Minibinder design against a bacterial integrase family protein

Target sequence: MSTLPREIPQNSHSVVTEHNLHDHGAARYFDYESAVALRNLAAAYGTDMPRYLLAPEVAVLLAKVTDLRKRLFIDALWNTGGRLNEILPLTREDFVLDDPLTGAPLSSPFVVLRTLKQRGLEEAARNRSRRRGRPTKEEQQAEREAEAEIRDNPPRAVPLTDPGFVQRLREWFATVNPPAGARLWDIRSEDTARSWISQAVAAAERDGVTFSIRPVTPKTFRDSFAMHLVQHQVPQKVIQTLMGHKDAKSTEWYTRVFALDVTRQLGVRFSMDPAEARSLLLPGGRL

Starting binder, 65 residues: SEERRKARRVIQEMVRLARKGFKGGSSEAVIQFLRIYKDHVLGSFKSPELIDIIVDEVDKAIASL

The two are predicted to dock like this:
Amino acid sequence: MSTLPREIPQNSHSVVTEHNLHDHGAARYFDYESAVALRNLAAAYGTDMPRYLLAPEVAVLLAKVTDLRKRLFIDALWNTGGRLNEILPLTREDFVLDDPLTGAPLSSPFVVLRTLKQRGLEEAARNRSRRRGRPTKEEQQAEREAEAEIRDNPPRAVPLTDPGFVQRLREWFATVNPPAGARLWDIRSEDTARSWISQAVAAAERDGVTFSIRPVTPKTFRDSFAMHLVQHQVPQKVIQTLMGHKDAKSTEWYTRVFALDVTRQLGVRFSMDPAEARSLLLPGGRL
Amino acid sequence: SEERRKARRVIQEMVRLARKGFKGGSSEAVIQFLRIYKDHVLGSFKSPELIDIIVDEVDKAIASL
């Protein structure tokens, strides 16, 4: 595994950056000791600061999940920052990995996330379209309101910028061959998802990785995604868009296209070799 | 005040650590972190006086970046 020493670059950003993006495949070089110290300082002084994991901590957790379905679920939380209720209902079709016209792999693959509200509105509209007979005036008004809501708050596209995650998705889809429209994880209990995560944490702790962040929950990965993007210098407006926050007013599709392009160009990687991750994490207390 | 000097010292240390722990150490990334931190301080149940001190020192640090 590549282990690059810390060094002061002497070259221009244009030359080294281009070559490093292809050869290493790892996250950008970070001082994880300082990143851990920052998290701990902010939590101790500020209280209520969201608890977030750093990439090496997530890599160690994922390495402890032997069931591919469970591991890929946690991997999806990490790579997308989606809310638990946005991830659980995902189907194979929500992951747009190939060009629909050519069949070739997309250079910018993405997943479509829907909020619980958006999913409910779409189901209600489908049920109304299946009924025979003319809709009542009340039904017509409800349809207009649902259409306006969907138009004003469309499902969001989250780029899948880590080639390792995309490759793991492809391998899993090929192995399982999930039926069209079927939920990939085939669970309905949020408690089950939380249990999968707590089991992974317990396994990592038995192997000597101490997590100062407790509890680790699905929301922890969403907060970790956001902070991971901050760490990679992703602009705040892009992060807000990918998180599905409604507090920003925007030209909707332009903002989504901009978010995909910027995140891809920054080369945000999520995957890390577990052995390298362990070497970056100090024994005891540092997490 | 003692609280203000402590807040300034802690926030200056956050800036130092963020420049080392985030890629590029850019002022923009540090500002993003400090804004997230500030939002959580504002939403905390700490005394209003302590919140005001911390927020003021965070805003000063952001302005100096």

The site joins the target's helix from Ser34 to Tyr45, the following loop through Met49 and Pro50, and a second patch from Met227 to Gln236. All structures and outcomes here are computed predictions, not experimental measurements. Each variant is compared with its parent, the best design so far. Swaps always refer to binder residues.

Variant 1. Swapping Gly21 to Tyr, His40 to Gln and Val41 to Phe is expected to reduce affinity sharply. No reliable binding mode emerges. The parent's His40 rests against target Asp48, Met49 and Pro50, while the other two sit at the margin. Losing that ring or adding bulk could be responsible.

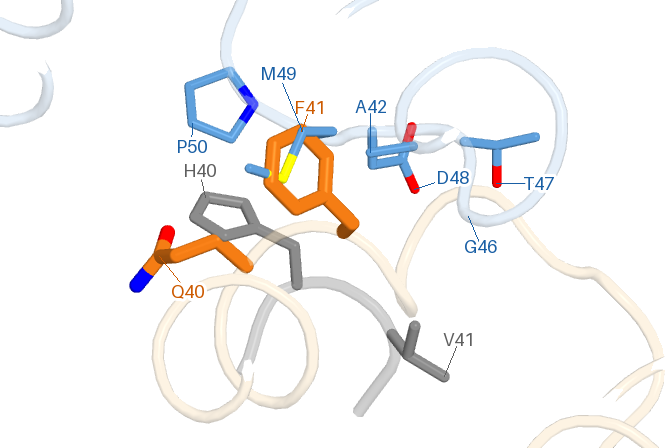
His40 to Gln and Val41 to Phe on the parent's pose, near target Gly46 to Pro50, with old side chains gray, new ones orange and target residues blue. Each close-up shows one of several predicted models, with close polar atoms joined by dashes; the discussion ignores those that don't recur across predictions.

Variant 2. With Leu17 to His alone, the modelled interface deteriorates severely. Leu17 lies against target Ser34, Ala37 and Leu38, and the variant cannot be placed with confidence. A polar ring probably suits this small, mostly nonpolar patch poorly.

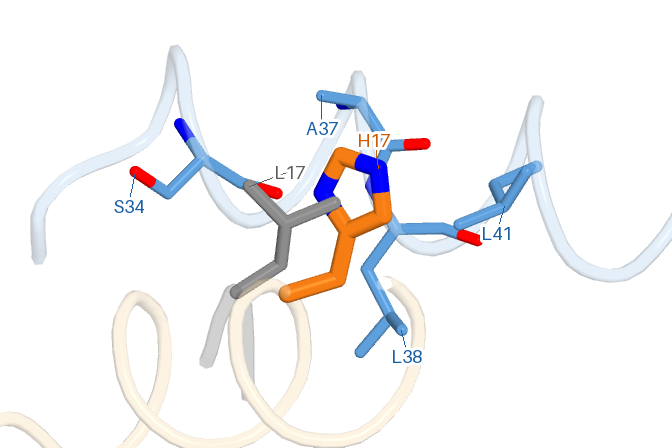
Leu17 to His on the parent's pose, beside target Ser34, Ala37 and Leu38.

Variant 3. Lys23 to Met is expected to reduce affinity. Lys23 contacts target Phe30, and its backbone hydrogen-bonds to Gln231 and Gln233. Methionine could make the same backbone bonds, so the contacts do not explain why the pose becomes uncertain.

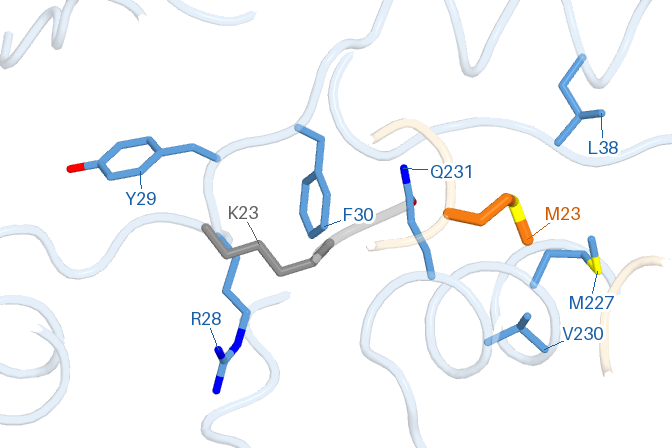
Lys23 to Met on the parent's pose, near target Phe30 and Gln231.

Variant 4. Ala7 to Thr, Phe33 to Ile and Ser44 to Ala together make the modelled interface deteriorate. No dependable pose remains. The parent's Ala7 touches target Tyr45, Ser44 is peripheral, and Phe33 nestles among target Leu38, Ala42, Met49 and Met227. Isoleucine may underfill that pocket, though the swap is not isolated.

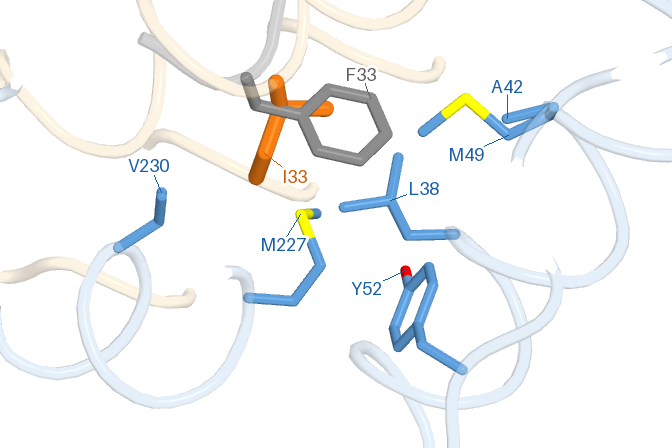
Phe33 to Ile on the parent's pose, among target Leu38, Ala42, Met49 and Met227.

Variant 5. Lys20 to Ser, Phe22 to Tyr and Ile54 to Asp are expected to reduce affinity greatly. The binder's position becomes unresolved. In the parent, Lys20 grazes the target, Phe22 meets target Leu38 and Gln231, and Ile54 meets target Tyr45. Adding polarity at either hydrophobic contact may be costly.

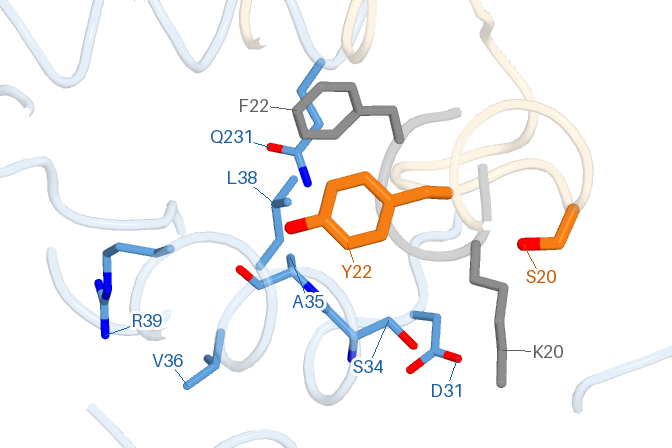
Phe22 to Tyr and Lys20 to Ser on the parent's pose, near target Ser34, Leu38 and Gln231.

Variant 6. On swapping Val41 to Leu, the modelled interface improves greatly, and this becomes the parent. Valine brushes target Gly46, and leucine only brushes Tyr45. Such light contacts do not explain the gain; leucine may help settle the binder's loop after helix 2.

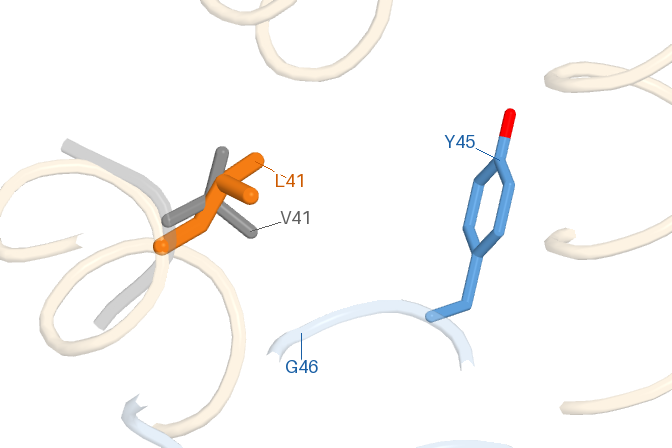
Val41 to Leu beside target Tyr45 and Gly46.

Variant 7. Under Gln32 to Leu, Phe33 to Tyr and Tyr37 to Phe, the modelled interface deteriorates severely. No credible pose results. The swaps remove the groups that hydrogen-bond from Gln32 to the backbone of target Val234 and Gln236, and from Tyr37 to that of target Tyr45. They also add a hydroxyl in Phe33's pocket. Their individual effects cannot be separated.

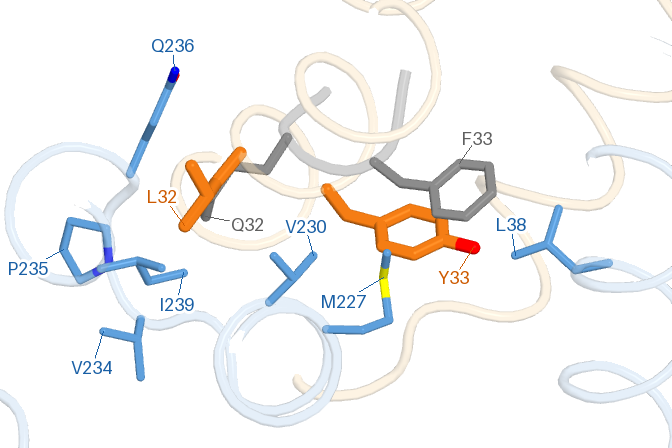
Phe33 to Tyr and Gln32 to Leu on the parent's pose, near target Met227, Val230 and Gln236.

Variant 8. Met14 to Glu, Phe22 to Gln and Ser44 to Val are expected to reduce affinity steeply. The complex is left ill-defined. The parent's Met14 covers target Leu38, Leu41 and Ala42, Phe22 shares Leu38, and Ser44 skims the target's loop. Charged and polar replacements on that greasy face are a plausible cause.

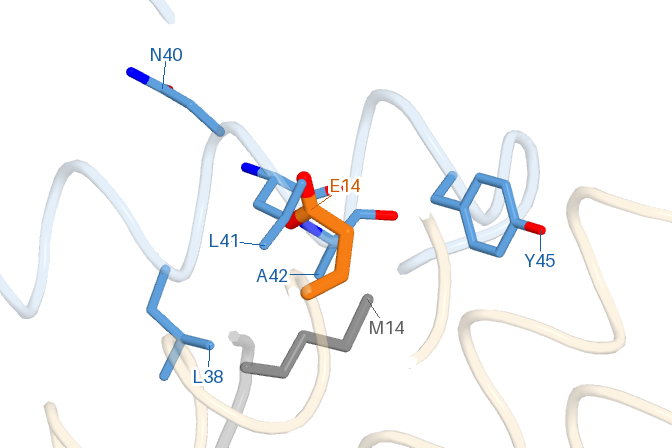
Met14 to Glu on the parent's pose, facing target Leu38, Leu41 and Ala42.

Variant 9. Lys23 to Pro, Gln32 to Leu and Tyr37 to Phe are expected to enhance affinity, and all are carried forward. Pro23 contacts target Gln231 and His232, keeping the backbone bond to Gln233 but losing the one to Gln231. Leu32 stays against target Val230 and Gln236, while Phe37 retains target Ala42, Tyr45 and Met49 and adds Thr47. Both give up hydrogen bonds, so those appear dispensable here. Proline may stiffen its loop, but no swap is tested alone.

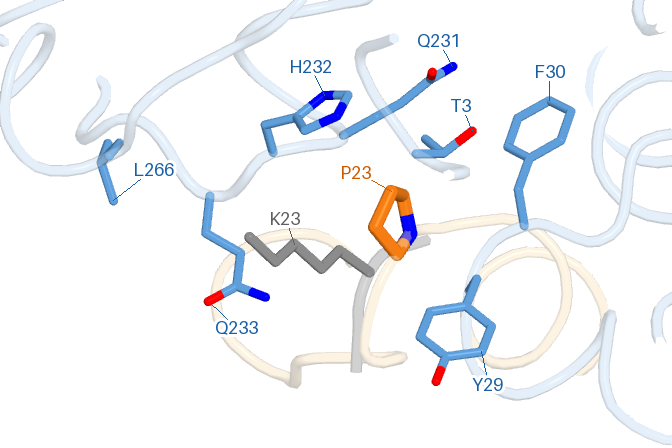
Lys23 to Pro beside target Gln231, His232 and Gln233.

Variant 10. After Pro23 to Ala, the modelled interface deteriorates sharply. Proline's fit against target Gln231 and His232 gives way to an uncertain pose. Alanine could still make the backbone bond to Gln233, suggesting that the ring's shape or rigidity matters in this parent.

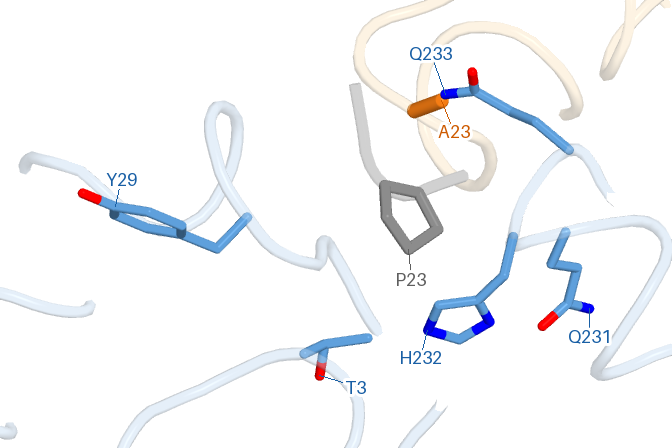
Pro23 to Ala on the parent's pose, near target Gln231, His232 and Gln233.

Variant 11. A large drop in affinity is expected from Lys6 to Val, Leu32 to Val and Phe37 to Ser. No trustworthy arrangement emerges. Lys6 is marginal in the parent, but Leu32 reaches target Val230 and Phe37 spans target Ala42 to Met49. Shortening both probably leaves gaps.

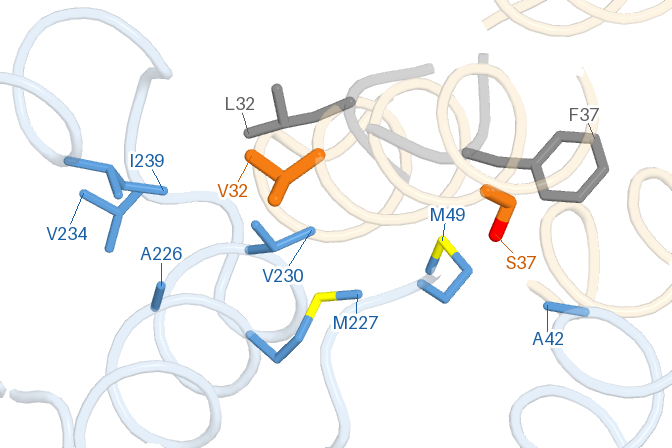
Phe37 to Ser and Leu32 to Val on the parent's pose, near target Ala42, Met49 and Val230.

Variant 12. With Gly21 to Ala, Phe33 to Tyr and Leu42 to Lys, the modelled interface improves, giving a new parent. Ala21 rests on target Ser34 and Ala35, which glycine only grazes. Tyr33 keeps phenylalanine's pocket contacts and adds a hydrogen bond to target Tyr52. Binder position 42 makes no lasting contact either way, though nearby Gly43 gains a backbone bond to target Asp48. The credit cannot be divided. All of variant 7's swaps are now present, so their effect apparently depends on the surrounding sequence.

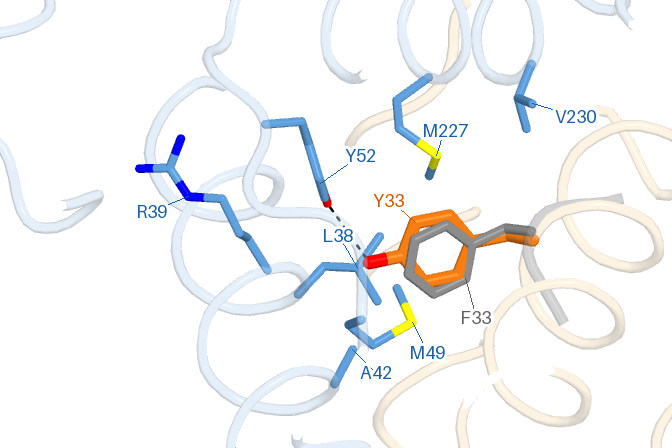
Phe33 to Tyr among target Leu38, Met49, Tyr52 and Met227.

Variant 13. Val10 to Ile, Lys20 to Arg and Ile36 to Tyr are expected to reduce affinity substantially. Ile10 keeps target Leu41 and Tyr45, Arg20 gains a salt bridge to target Asp31, and Tyr36 adds target Pro50 to Met49 and Met227. However, binder Leu32, Gly43 and Phe45 lose their contacts with target Val230, Asp48 and Thr47, respectively. The extra bulk may shift the binder.

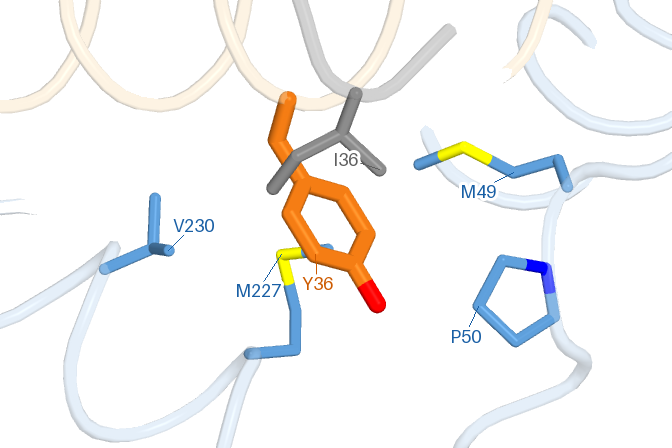
Ile36 to Tyr near target Met49, Pro50 and Met227.

Variant 14. Leu17 to Val makes the modelled interface deteriorate severely. Valine keeps target Ala37 and Leu38 but misses Ser34. Other contacts rearrange, with binder Val10 leaving target Leu41 and Gly43 losing its bond to target Asp48. Taken with variant 2, this suggests that both leucine's length and its nonpolar character matter.

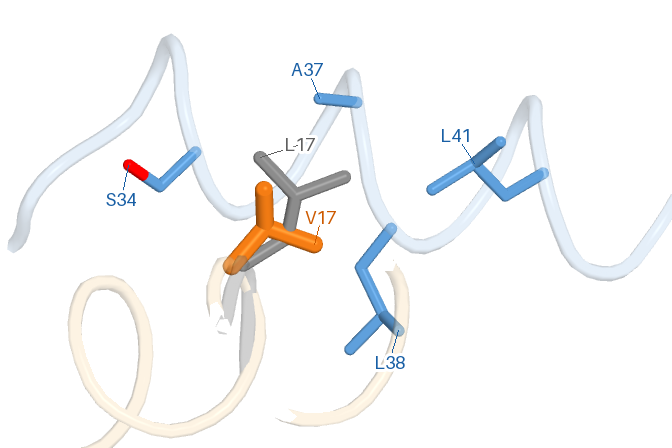
Leu17 to Val beside target Ser34, Ala37 and Leu38.

Variant 12 is the best overall, with a confidently modelled interface and far better predicted binding than the start. It combines the swaps of variants 6, 9 and 12.

Final sequence: SEERRKARRVIQEMVRLARKAFPGGSSEAVILYLRIFKDHLKGSFKSPELIDIIVDEVDKAIASL

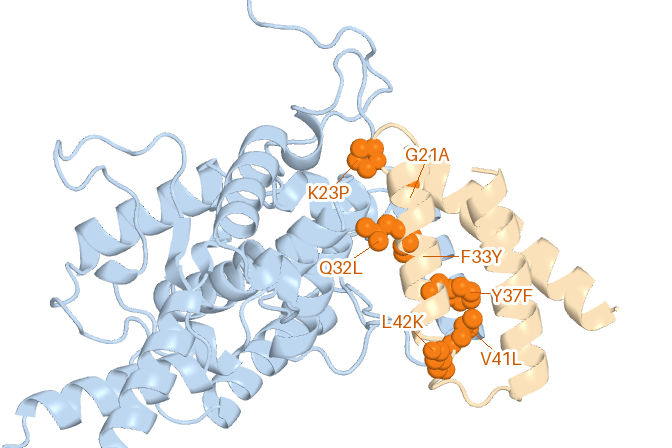
The final complex, with the target pale blue, the binder pale orange and side chains that differ from the start as orange spheres.

The predictions favor a closely fitted, largely hydrophobic binder face. Binder Val10, Met14, Leu17, Ala21 and Phe22 cover the target's helix from Ser34 to Tyr45. Aromatic rings at binder positions 33 and 37 fill the space around target Ala42 and Met49, with Tyr33 reaching target Tyr52. Binder Leu32, Ile36 and His40 extend the contact to target Val230, Met227 and Pro50. Single swaps give the firmest support to leucine at binder positions 17 and 41 and proline at 23.

The predictions disfavor a polar or shorter residue at binder position 17. Less certainly, since these swaps come in groups, they argue against polar residues at 14 and 22, smaller ones at 32, 33 and 37, and extra bulk at 36. A new salt bridge does not by itself ensure better predicted binding.